User: The target is a DUF3168 domain-containing protein from Nocardia.

Target sequence: MPRYPNVHEVLIALLSPIASTVKARRPAQPLPYNVVRRIGGNEDGITDRPVVRVDTYAATDERAEQLKEACRQRITESGGTLVGTILIDFAHEVSGGMDALASEPSDHRQSAVYQMSFRAS

Starting nanobody, numbered sequentially along the chain: QVQLQESGGGLEQAGDSLRLSCAASGLTSSNSMLGWFRQAPGKEREFVAYINLEFGGTYYTNSVKGRFTISRDNAKNTVYLQMNSLKPEDTAVYYCARARPNSPDLGPRGFDYWGQGTQVTVSS

In silico complex, binder last:
Amino acid sequence: MPRYPNVHEVLIALLSPIASTVKARRPAQPLPYNVVRRIGGNEDGITDRPVVRVDTYAATDERAEQLKEACRQRITESGGTLVGTILIDFAHEVSGGMDALASEPSDHRQSAVYQMSFRAS
Amino acid sequence: QVQLQESGGGLEQAGDSLRLSCAASGLTSSNSMLGWFRQAPGKEREFVAYINLEFGGTYYTNSVKGRFTISRDNAKNTVYLQMNSLKPEDTAVYYCARARPNSPDLGPRGFDYWGQGTQVTVSS
């Protein structure tokens, strides 16, 4: 069976150089940080094309937006590059799909959705 | 002009600790990442660690995880590399470097400004 890269591990490796990046929000997580989550996408036996959401949290809306933009640039420029031994075929921002759940925590949150592509190893 | 000046190198015994400093000036980008590389005699420069000065992200090569810690003092534009449990294999010239804006490359080509280096020697 084809074995595809774990997109959470790839995103953690790709984004941790910018800010702390985790798979799930934890109590008292120091700001700023990213949360990464696969929300969809299909594989076809050769290529996996995950759809992923990246939430960025910071002390102010401006800082969250700046962090989101830094993450966006790093993700969208990662196509054709290696993260560790894993080749990212492509990565691009999916237009739309921003959520509006800023009301849950007191922290400021920005969200973006991306599609990435990986071949089986 | 970006300028980077390393300091704090020296001769240590295995198991000892040493702290390197990198004083940075001329940083103008909001998403600046500074890193440490090292070069042993006859070897290529290898990535050690880096820190994002704006958002605090850090990353370490596997051989130093748990032993080395990178940190910053934003008031002084200074980055530190705390090196604990030193091994003879850590002997190298250590360089401070600035990552190219928006480059995901952690190899030497992903960095555009370099300091002169500081020698760390660890005897067994």
């Amino acid at each position: 069976m084809p074995r595809y890269p774990n997109v959470h591990e790839v995103l953690i490796a790709l984004l941790s150089p910018i800010a702390s990046t985790v798979k799930a929000r934890r109590p008292a997580q120091p700001l700023p940080y990213n949360v990464v989550r696969r929300i969809g996408g299909n594989e076809d036996g050769i290529t996996d094309r995950p759809v992923v959401r990246v939430d960025t949290y910071a002390a102010t809306d401006e800082r969250a937006e700046q962090l989101k933009e830094a993450c966006r640039q790093r993700i969208t420029e990662s196509g054709g590059t290696l993260v560790g031994t894993i080749l990212i075929d492509f990565a691009h921002e999916v237009s739309g799909g921003m959520d509006a759940l800023a009301s849950e925590p007191s922290d400021h949150r920005q969200s973006a959705v991306y599609q990435m592509s990986f071949r089986a190893s | 002009q970006v300028q980077l000046q390393e300091s704090g190198g020296g001769l240590e015994q295995a198991g000892d600790s040493l702290r390197l400093s990198c004083a940075a000036s001329g940083l103008t980008s909001s998403n600046s990442m500074l890193g440490w590389f090292r070069q042993a005699p006859g070897k290529e420069r290898e990535f050690v660690a880096y820190i994002n000065l704006e958002f605090g992200g850090t990353y370490y090569t596997n051989s130093v995880k748990g032993r080395f810690t990178i940190s910053r003092d934003n008031a002084k534009n200074t980055v530190y590399l705390q090196m604990n449990s030193l091994k003879p294999e850590d002997t190298a010239v250590y360089y401070c470097a600035r990552a190219r804006p928006n480059s995901p490359d952690l190899g030497p080509r992903g960095f555009d400004y370099w300091g002169q280096g500081t020698q760390v020697t660890v005897s067994s």

All structures and binding outcomes here come from computation, not from measurement.

The first round is F55N/G56A/N102F in the nanobody. What do the original residues do, and what happens?

Model: In CDR2, F55 rests against target residues I18, A19, P32, R63, Q66 and L67, while G56 only grazes I18. N102, in CDR3, hydrogen-bonds to the target's Q73. Predicted affinity falls, and the variant has no reliable pose. Replacing a large ring with a small polar amide probably leaves that mostly hydrophobic patch uncovered, though the three mutations cannot be separated. The starting design remains the parent sequence.

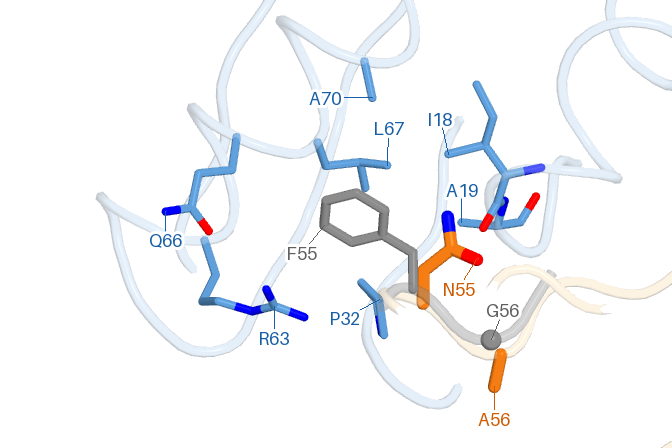
F55N and G56A laid onto the parent's pose near I18, P32 and L67, with old side chains gray, new ones orange and target residues blue. These views use one predicted model apiece and draw its polar contacts as dashes; the discussion ignores those that don't recur across predictions.

User: What about N52E, also in CDR2?

Model: N52 lies against the target's I18. With glutamate, predicted affinity falls and no dependable pose emerges, so the mutation is dropped. A longer, charged side chain is likely hard to accommodate beside a hydrophobic residue.

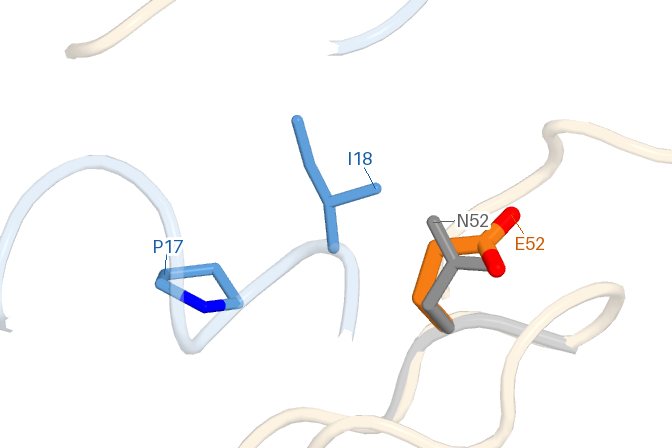
N52E laid onto the parent's pose, beside target P17 and I18.

User: Y59, in CDR2, contacts the target's P17. How does Y59V fare?

Model: Predicted affinity rises sharply, and this variant becomes the parent sequence. Valine still touches P17, while elsewhere the hydrogen bond from nanobody N102 to target Q73 disappears. The contacts do not explain the gain. A compact side chain may simply let the loop settle more comfortably against the proline.

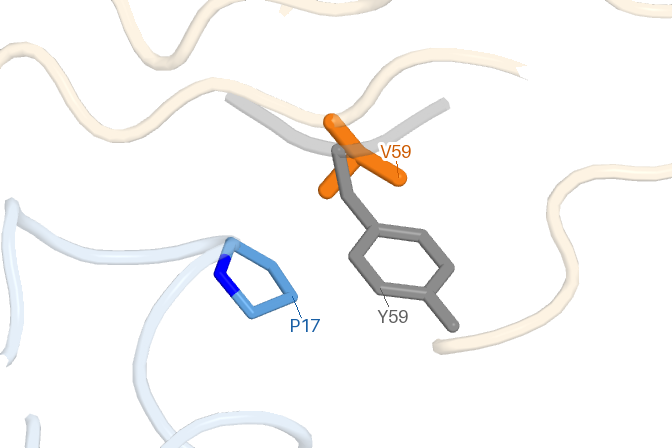
Y59V next to target P17.

User: What does N52K/E54Q do?

Model: N52 sits on the target's I18. E54, in CDR2, holds the target's R63 through both a salt bridge and a hydrogen bond from its own backbone. There is a large fall in predicted affinity, and the pose becomes uncertain. Glutamine cannot form the salt bridge, and lysine brings length and charge next to I18, so either could be responsible.

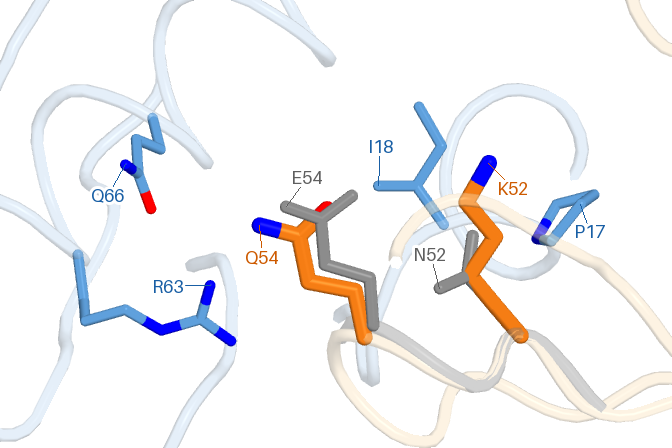
N52K and E54Q laid onto the parent's pose, near target I18 and R63.

User: And N52R/F55D/T58M?

Model: Besides the N52 contact with I18 and the broad patch under F55, this involves T58 in CDR2, whose backbone hydrogen-bonds to that of target S16. Predicted affinity falls steeply, with no convincing placement of the nanobody. Two charges on largely nonpolar surface are a plausible cause, but methionine's share is unknown.

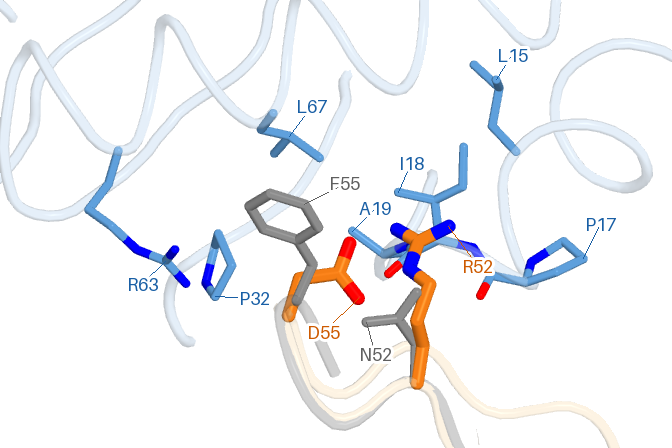
F55D and N52R laid onto the parent's pose, with target I18, P32, R63 and L67.

User: N52D/E54L/T58P changes the residues that meet the target's I18, R63 and S16. What is the result?

Model: Predicted affinity falls a long way, and no trustworthy pose is found. Each mutation has a possible cost: aspartate puts a charge by I18, leucine gives up the salt bridge, and proline constrains the backbone where it pairs with S16. The parent sequence still carries only Y59V.

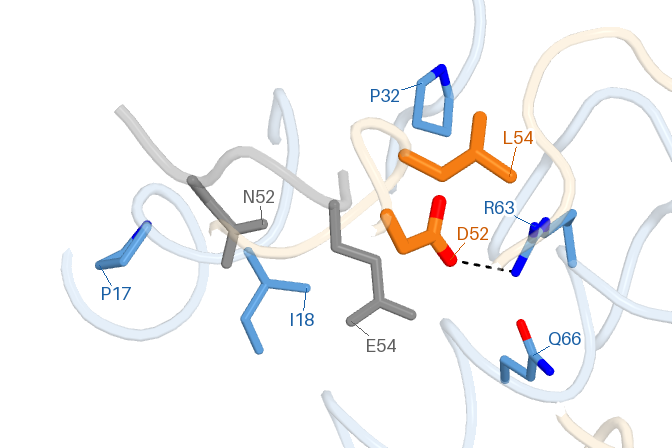
E54L and N52D, with target P17, I18, R63 and Q66.

User: How about F55Y/G57S?

Model: F55 covers the patch around the target's I18 and L67, and G57, in CDR2, makes a backbone-to-backbone hydrogen bond with I18. The pair brings a heavy fall in predicted affinity and leaves the binding mode unresolved. Although the additions are small, the tyrosine hydroxyl might suit the patch poorly, and serine might obstruct the close approach of the two backbones.

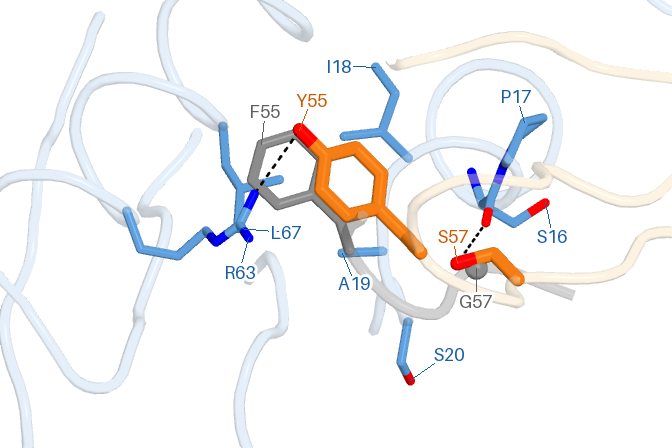
F55Y and G57S, with target S16, I18, A19 and L67.

User: What happens with N52H/G57V/V59Y?

Model: N52 and G57 both engage the target's I18, and V59 touches P17. Predicted affinity falls far below that of the parent sequence, without a reliable pose. Restoring tyrosine undoes the earlier gain, but the starting design docks with that tyrosine, so extra bulk at 52 or 57 probably contributes too.

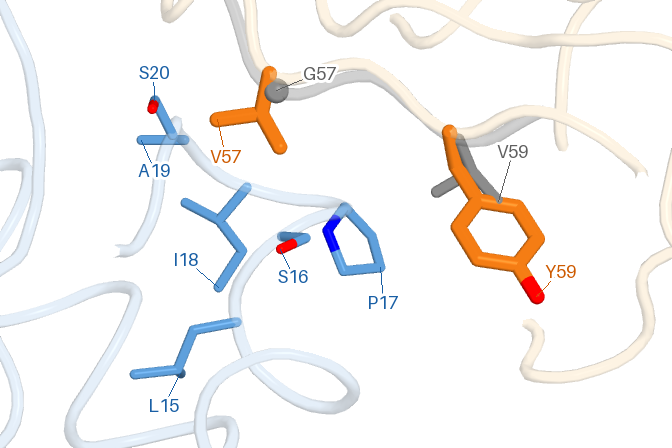
G57V and V59Y laid onto the parent's pose, near target S16, P17 and I18.

User: Next is F55V/G56W/T58Q. What changes?

Model: F55 makes its broad contact, G56 brushes the target's I18 and A19, and T58 pairs with the S16 backbone. Predicted affinity again falls sharply, and the complex cannot be placed with confidence. Valine is hydrophobic but probably too short to span the patch, and a tryptophan one position along evidently does not compensate in this combination.

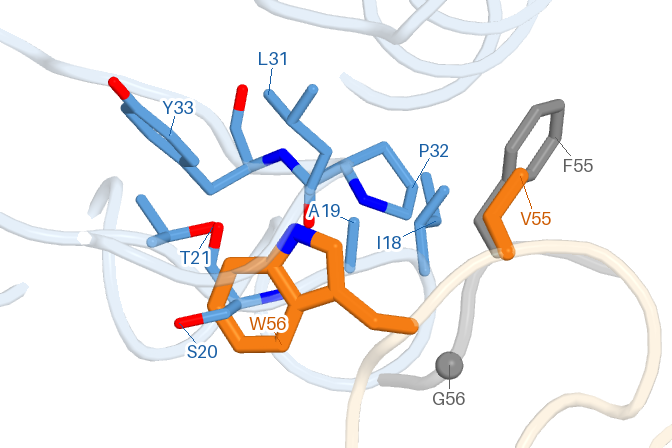
F55V and G56W laid onto the parent's pose, with target I18, A19, P32 and Y33.

User: G57 bonds to the backbone of the target's I18. What does G57M do on its own?

Model: This single mutation causes a large fall in predicted affinity, and no credible pose remains. Methionine has the same backbone groups for hydrogen bonding, so the problem is probably shape. Glycine takes up little room and can adopt backbone angles that other residues find costly, and either property could matter here.

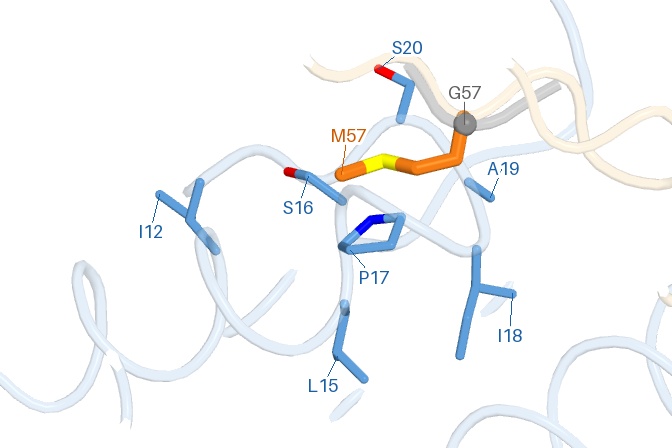
G57M laid onto the parent's pose, by target S16, P17, I18 and A19.

User: What about T58F/V59I?

Model: T58 supplies the backbone bond to the target's S16, and V59 leans on P17. Predicted affinity falls, although F58 keeps the bond and I59 keeps the contact. The contacts therefore do not account for the loss. The added bulk may fit less well, but it is unclear at which position.

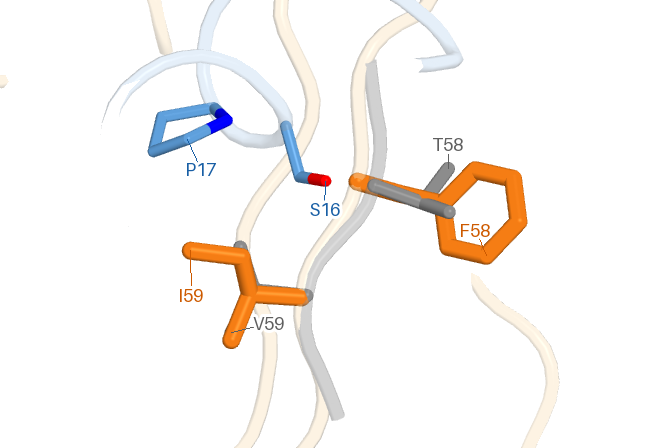
V59I and T58F beside target S16 and P17.

User: And F55Y alone, at the ring that touches the target's I18, A19, P32, R63, Q66 and L67?

Model: Predicted affinity falls here too. Tyrosine retains these contacts except the one with R63, perhaps because its hydroxyl shifts the ring or is costly to bury. The loss is smaller than with F55Y/G57S, which suggests that serine adds a penalty of its own in that pair.

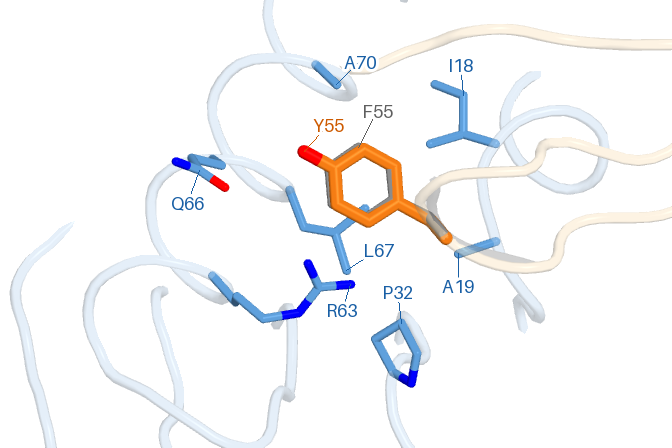
F55Y among target I18, A19, P32, R63, Q66 and L67.

User: How does M33R/L34M, in CDR1, turn out?

Model: M33 touches the target's P17 in the starting design, but neither it nor L34 has a consistent target contact in the parent sequence. Predicted affinity rises, and both mutations join Y59V in the new parent sequence. R33 and M34 make no lasting contact either, so any benefit is presumably indirect, perhaps through support of the binding loops. Neither can be credited alone.

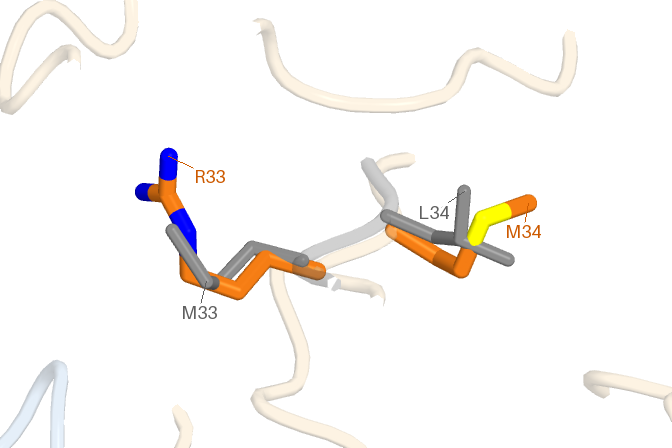
M33R and L34M, with no target residue near enough to be drawn.

User: G57 and T58 pair with the backbones of the target's I18 and S16. What does G57T/T58I do?

Model: A steep fall in predicted affinity follows, and the pose is no longer dependable. Both new side chains branch close to the backbone, which may hinder that pairing. Given the result for G57M, losing the glycine could be enough.

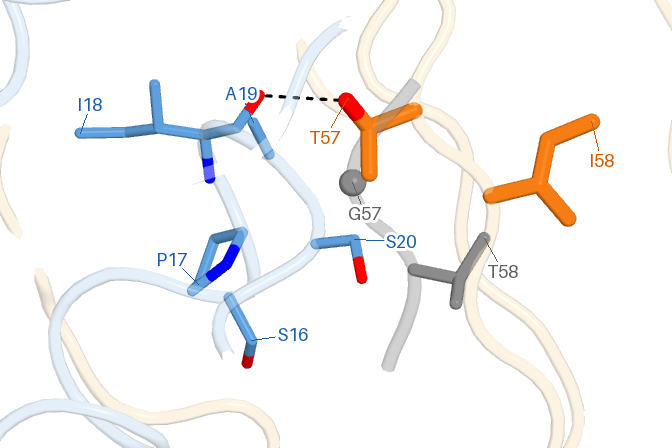
G57T and T58I, with target S16, P17, I18 and A19.

User: What is the effect of Y50L/F55Q?

Model: Y50, in CDR2, lies against the target's P17 and hydrogen-bonds to its backbone, while F55 occupies its usual patch. Predicted affinity falls, and the nanobody docks differently. L50 still touches P17 but lacks the hydrogen bond. Q55 now meets the target's I12, S16, S20 and T21, bonding to the T21 backbone. These new contacts apparently do not make up for removing two aromatic rings, and the variant is set aside.

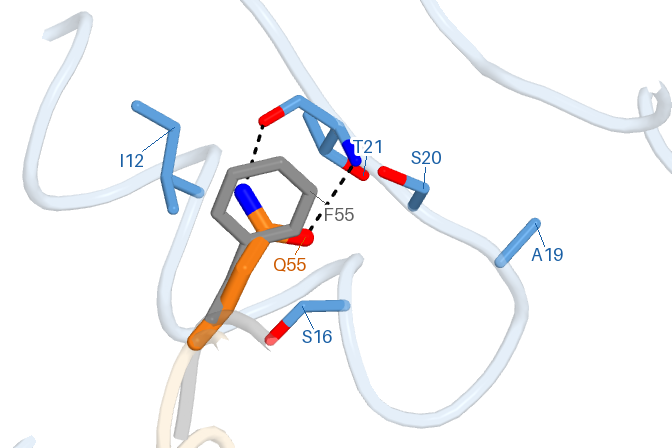
F55Q with the old binder laid onto the new pose, near target I12, S16, S20 and T21.

User: How about F55W/P104Y/D105N?

Model: F55 covers the patch from the target's I18 to L67, whereas P104 and D105, in CDR3, have no regular contact with the target. Predicted affinity rises, so all three enter the parent sequence. W55 keeps the same partners as phenylalanine with a larger ring system. Y104 adds contacts with the target's P17, I18 and R74, and N105 stays out of contact. Greater aromatic coverage of this helical surface is a likely reason, though no mutation is isolated.

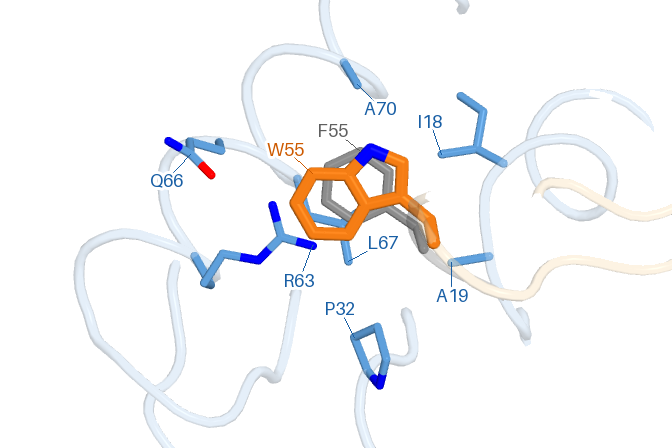
F55W among target I18, A19, P32, R63, Q66 and L67.

User: What happens with G57N/T58Y, at the two backbone links to the target's I18 and S16?

Model: Predicted affinity falls greatly, and the interface rearranges. N57 bonds to the target's S16 backbone and touches A19, while Y58 has no stable contact. Nanobody N52 trades its packing on I18 for a bond to that residue's backbone, and nanobody L106 reaches P17. The E54 salt bridge to R63 and the V59 contact with P17 both vanish. The larger residues seem to push CDR2 out of alignment, and the new bonds do not repay the cost.

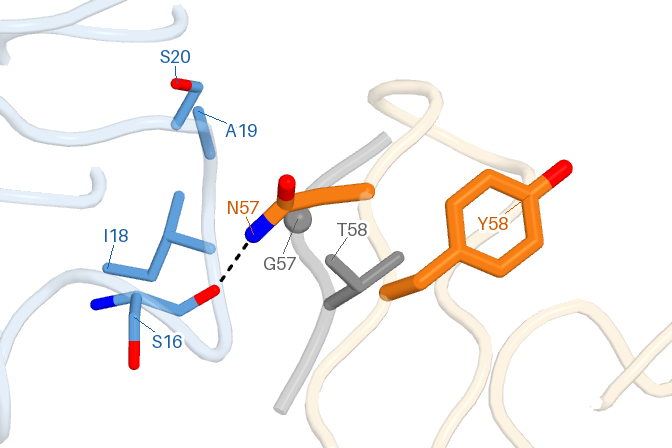
G57N and T58Y, with target S16, I18, A19 and S20.

User: And E54G/G57D/Y104A?

Model: E54 forms the salt bridge with the target's R63, G57 bonds to I18, and Y104 covers P17, I18 and R74. The fall in predicted affinity is large, with no reliable pose. The variant removes a charge partner and an aromatic contact while also replacing the glycine, so it cannot show how much E54 or Y104 matters individually.

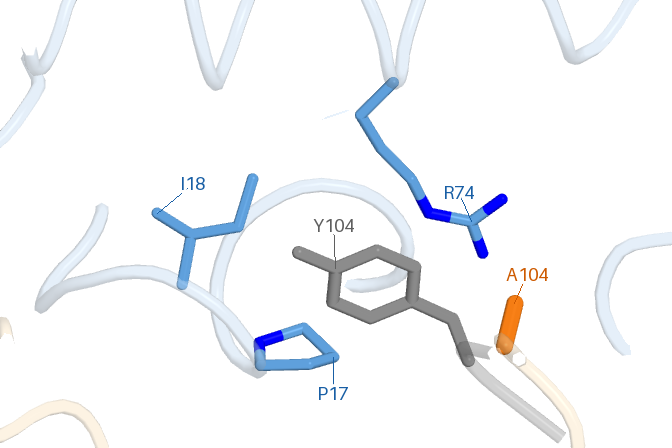
Y104A laid onto the parent's pose, near target P17, I18 and R74.

User: Which design is best overall?

Model: It is the parent sequence carrying M33R/L34M/F55W/Y59V/P104Y/D105N. Its predicted affinity is far above that of the starting design, and its interface is modelled with confidence.

Final sequence: QVQLQESGGGLEQAGDSLRLSCAASGLTSSNSRMGWFRQAPGKEREFVAYINLEWGGTVYTNSVKGRFTISRDNAKNTVYLQMNSLKPEDTAVYYCARARPNSYNLGPRGFDYWGQGTQVTVSS

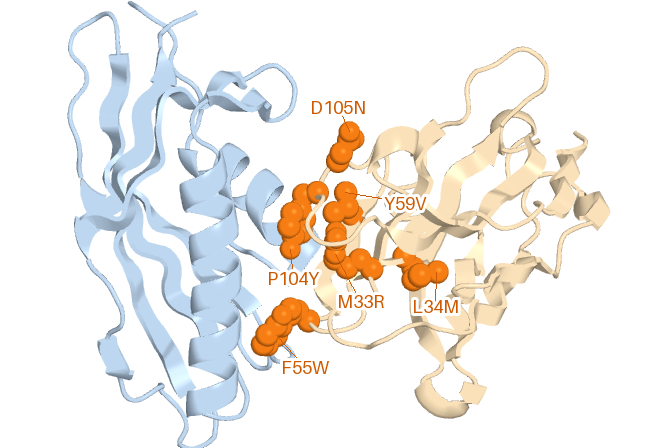
The whole final complex, with the target pale blue, the nanobody pale orange and side chains that differ from the start as orange spheres.

User: What does this target want from a binder?

Model: The predictions favor a CDR2 that fits closely against the helical residues S16, P17 and I18 of the target. Nanobody G57 and T58 pair with its backbone, and every variant that replaces the glycine loses heavily. Threonine is the safest choice at 58, though it is never changed alone. Y50 and N52 bond to the P17 backbone and pack on P17 and I18 respectively, while a compact valine at 59 is clearly preferred to tyrosine.

At nanobody position 55, the predictions favor phenylalanine or tryptophan, spanning the target's I18, A19, P32, R63, Q66 and L67. An acidic residue at 54 complements R63, and tyrosine at 104 extends the interface to R74, although the evidence for both comes from combined mutations. The R33/M34 pair appears to help indirectly.

The choices to avoid, on these predictions, are any side chain at 57, charged or bulky residues at 52, and small or polar residues at 55, where even an added hydroxyl lowers predicted affinity.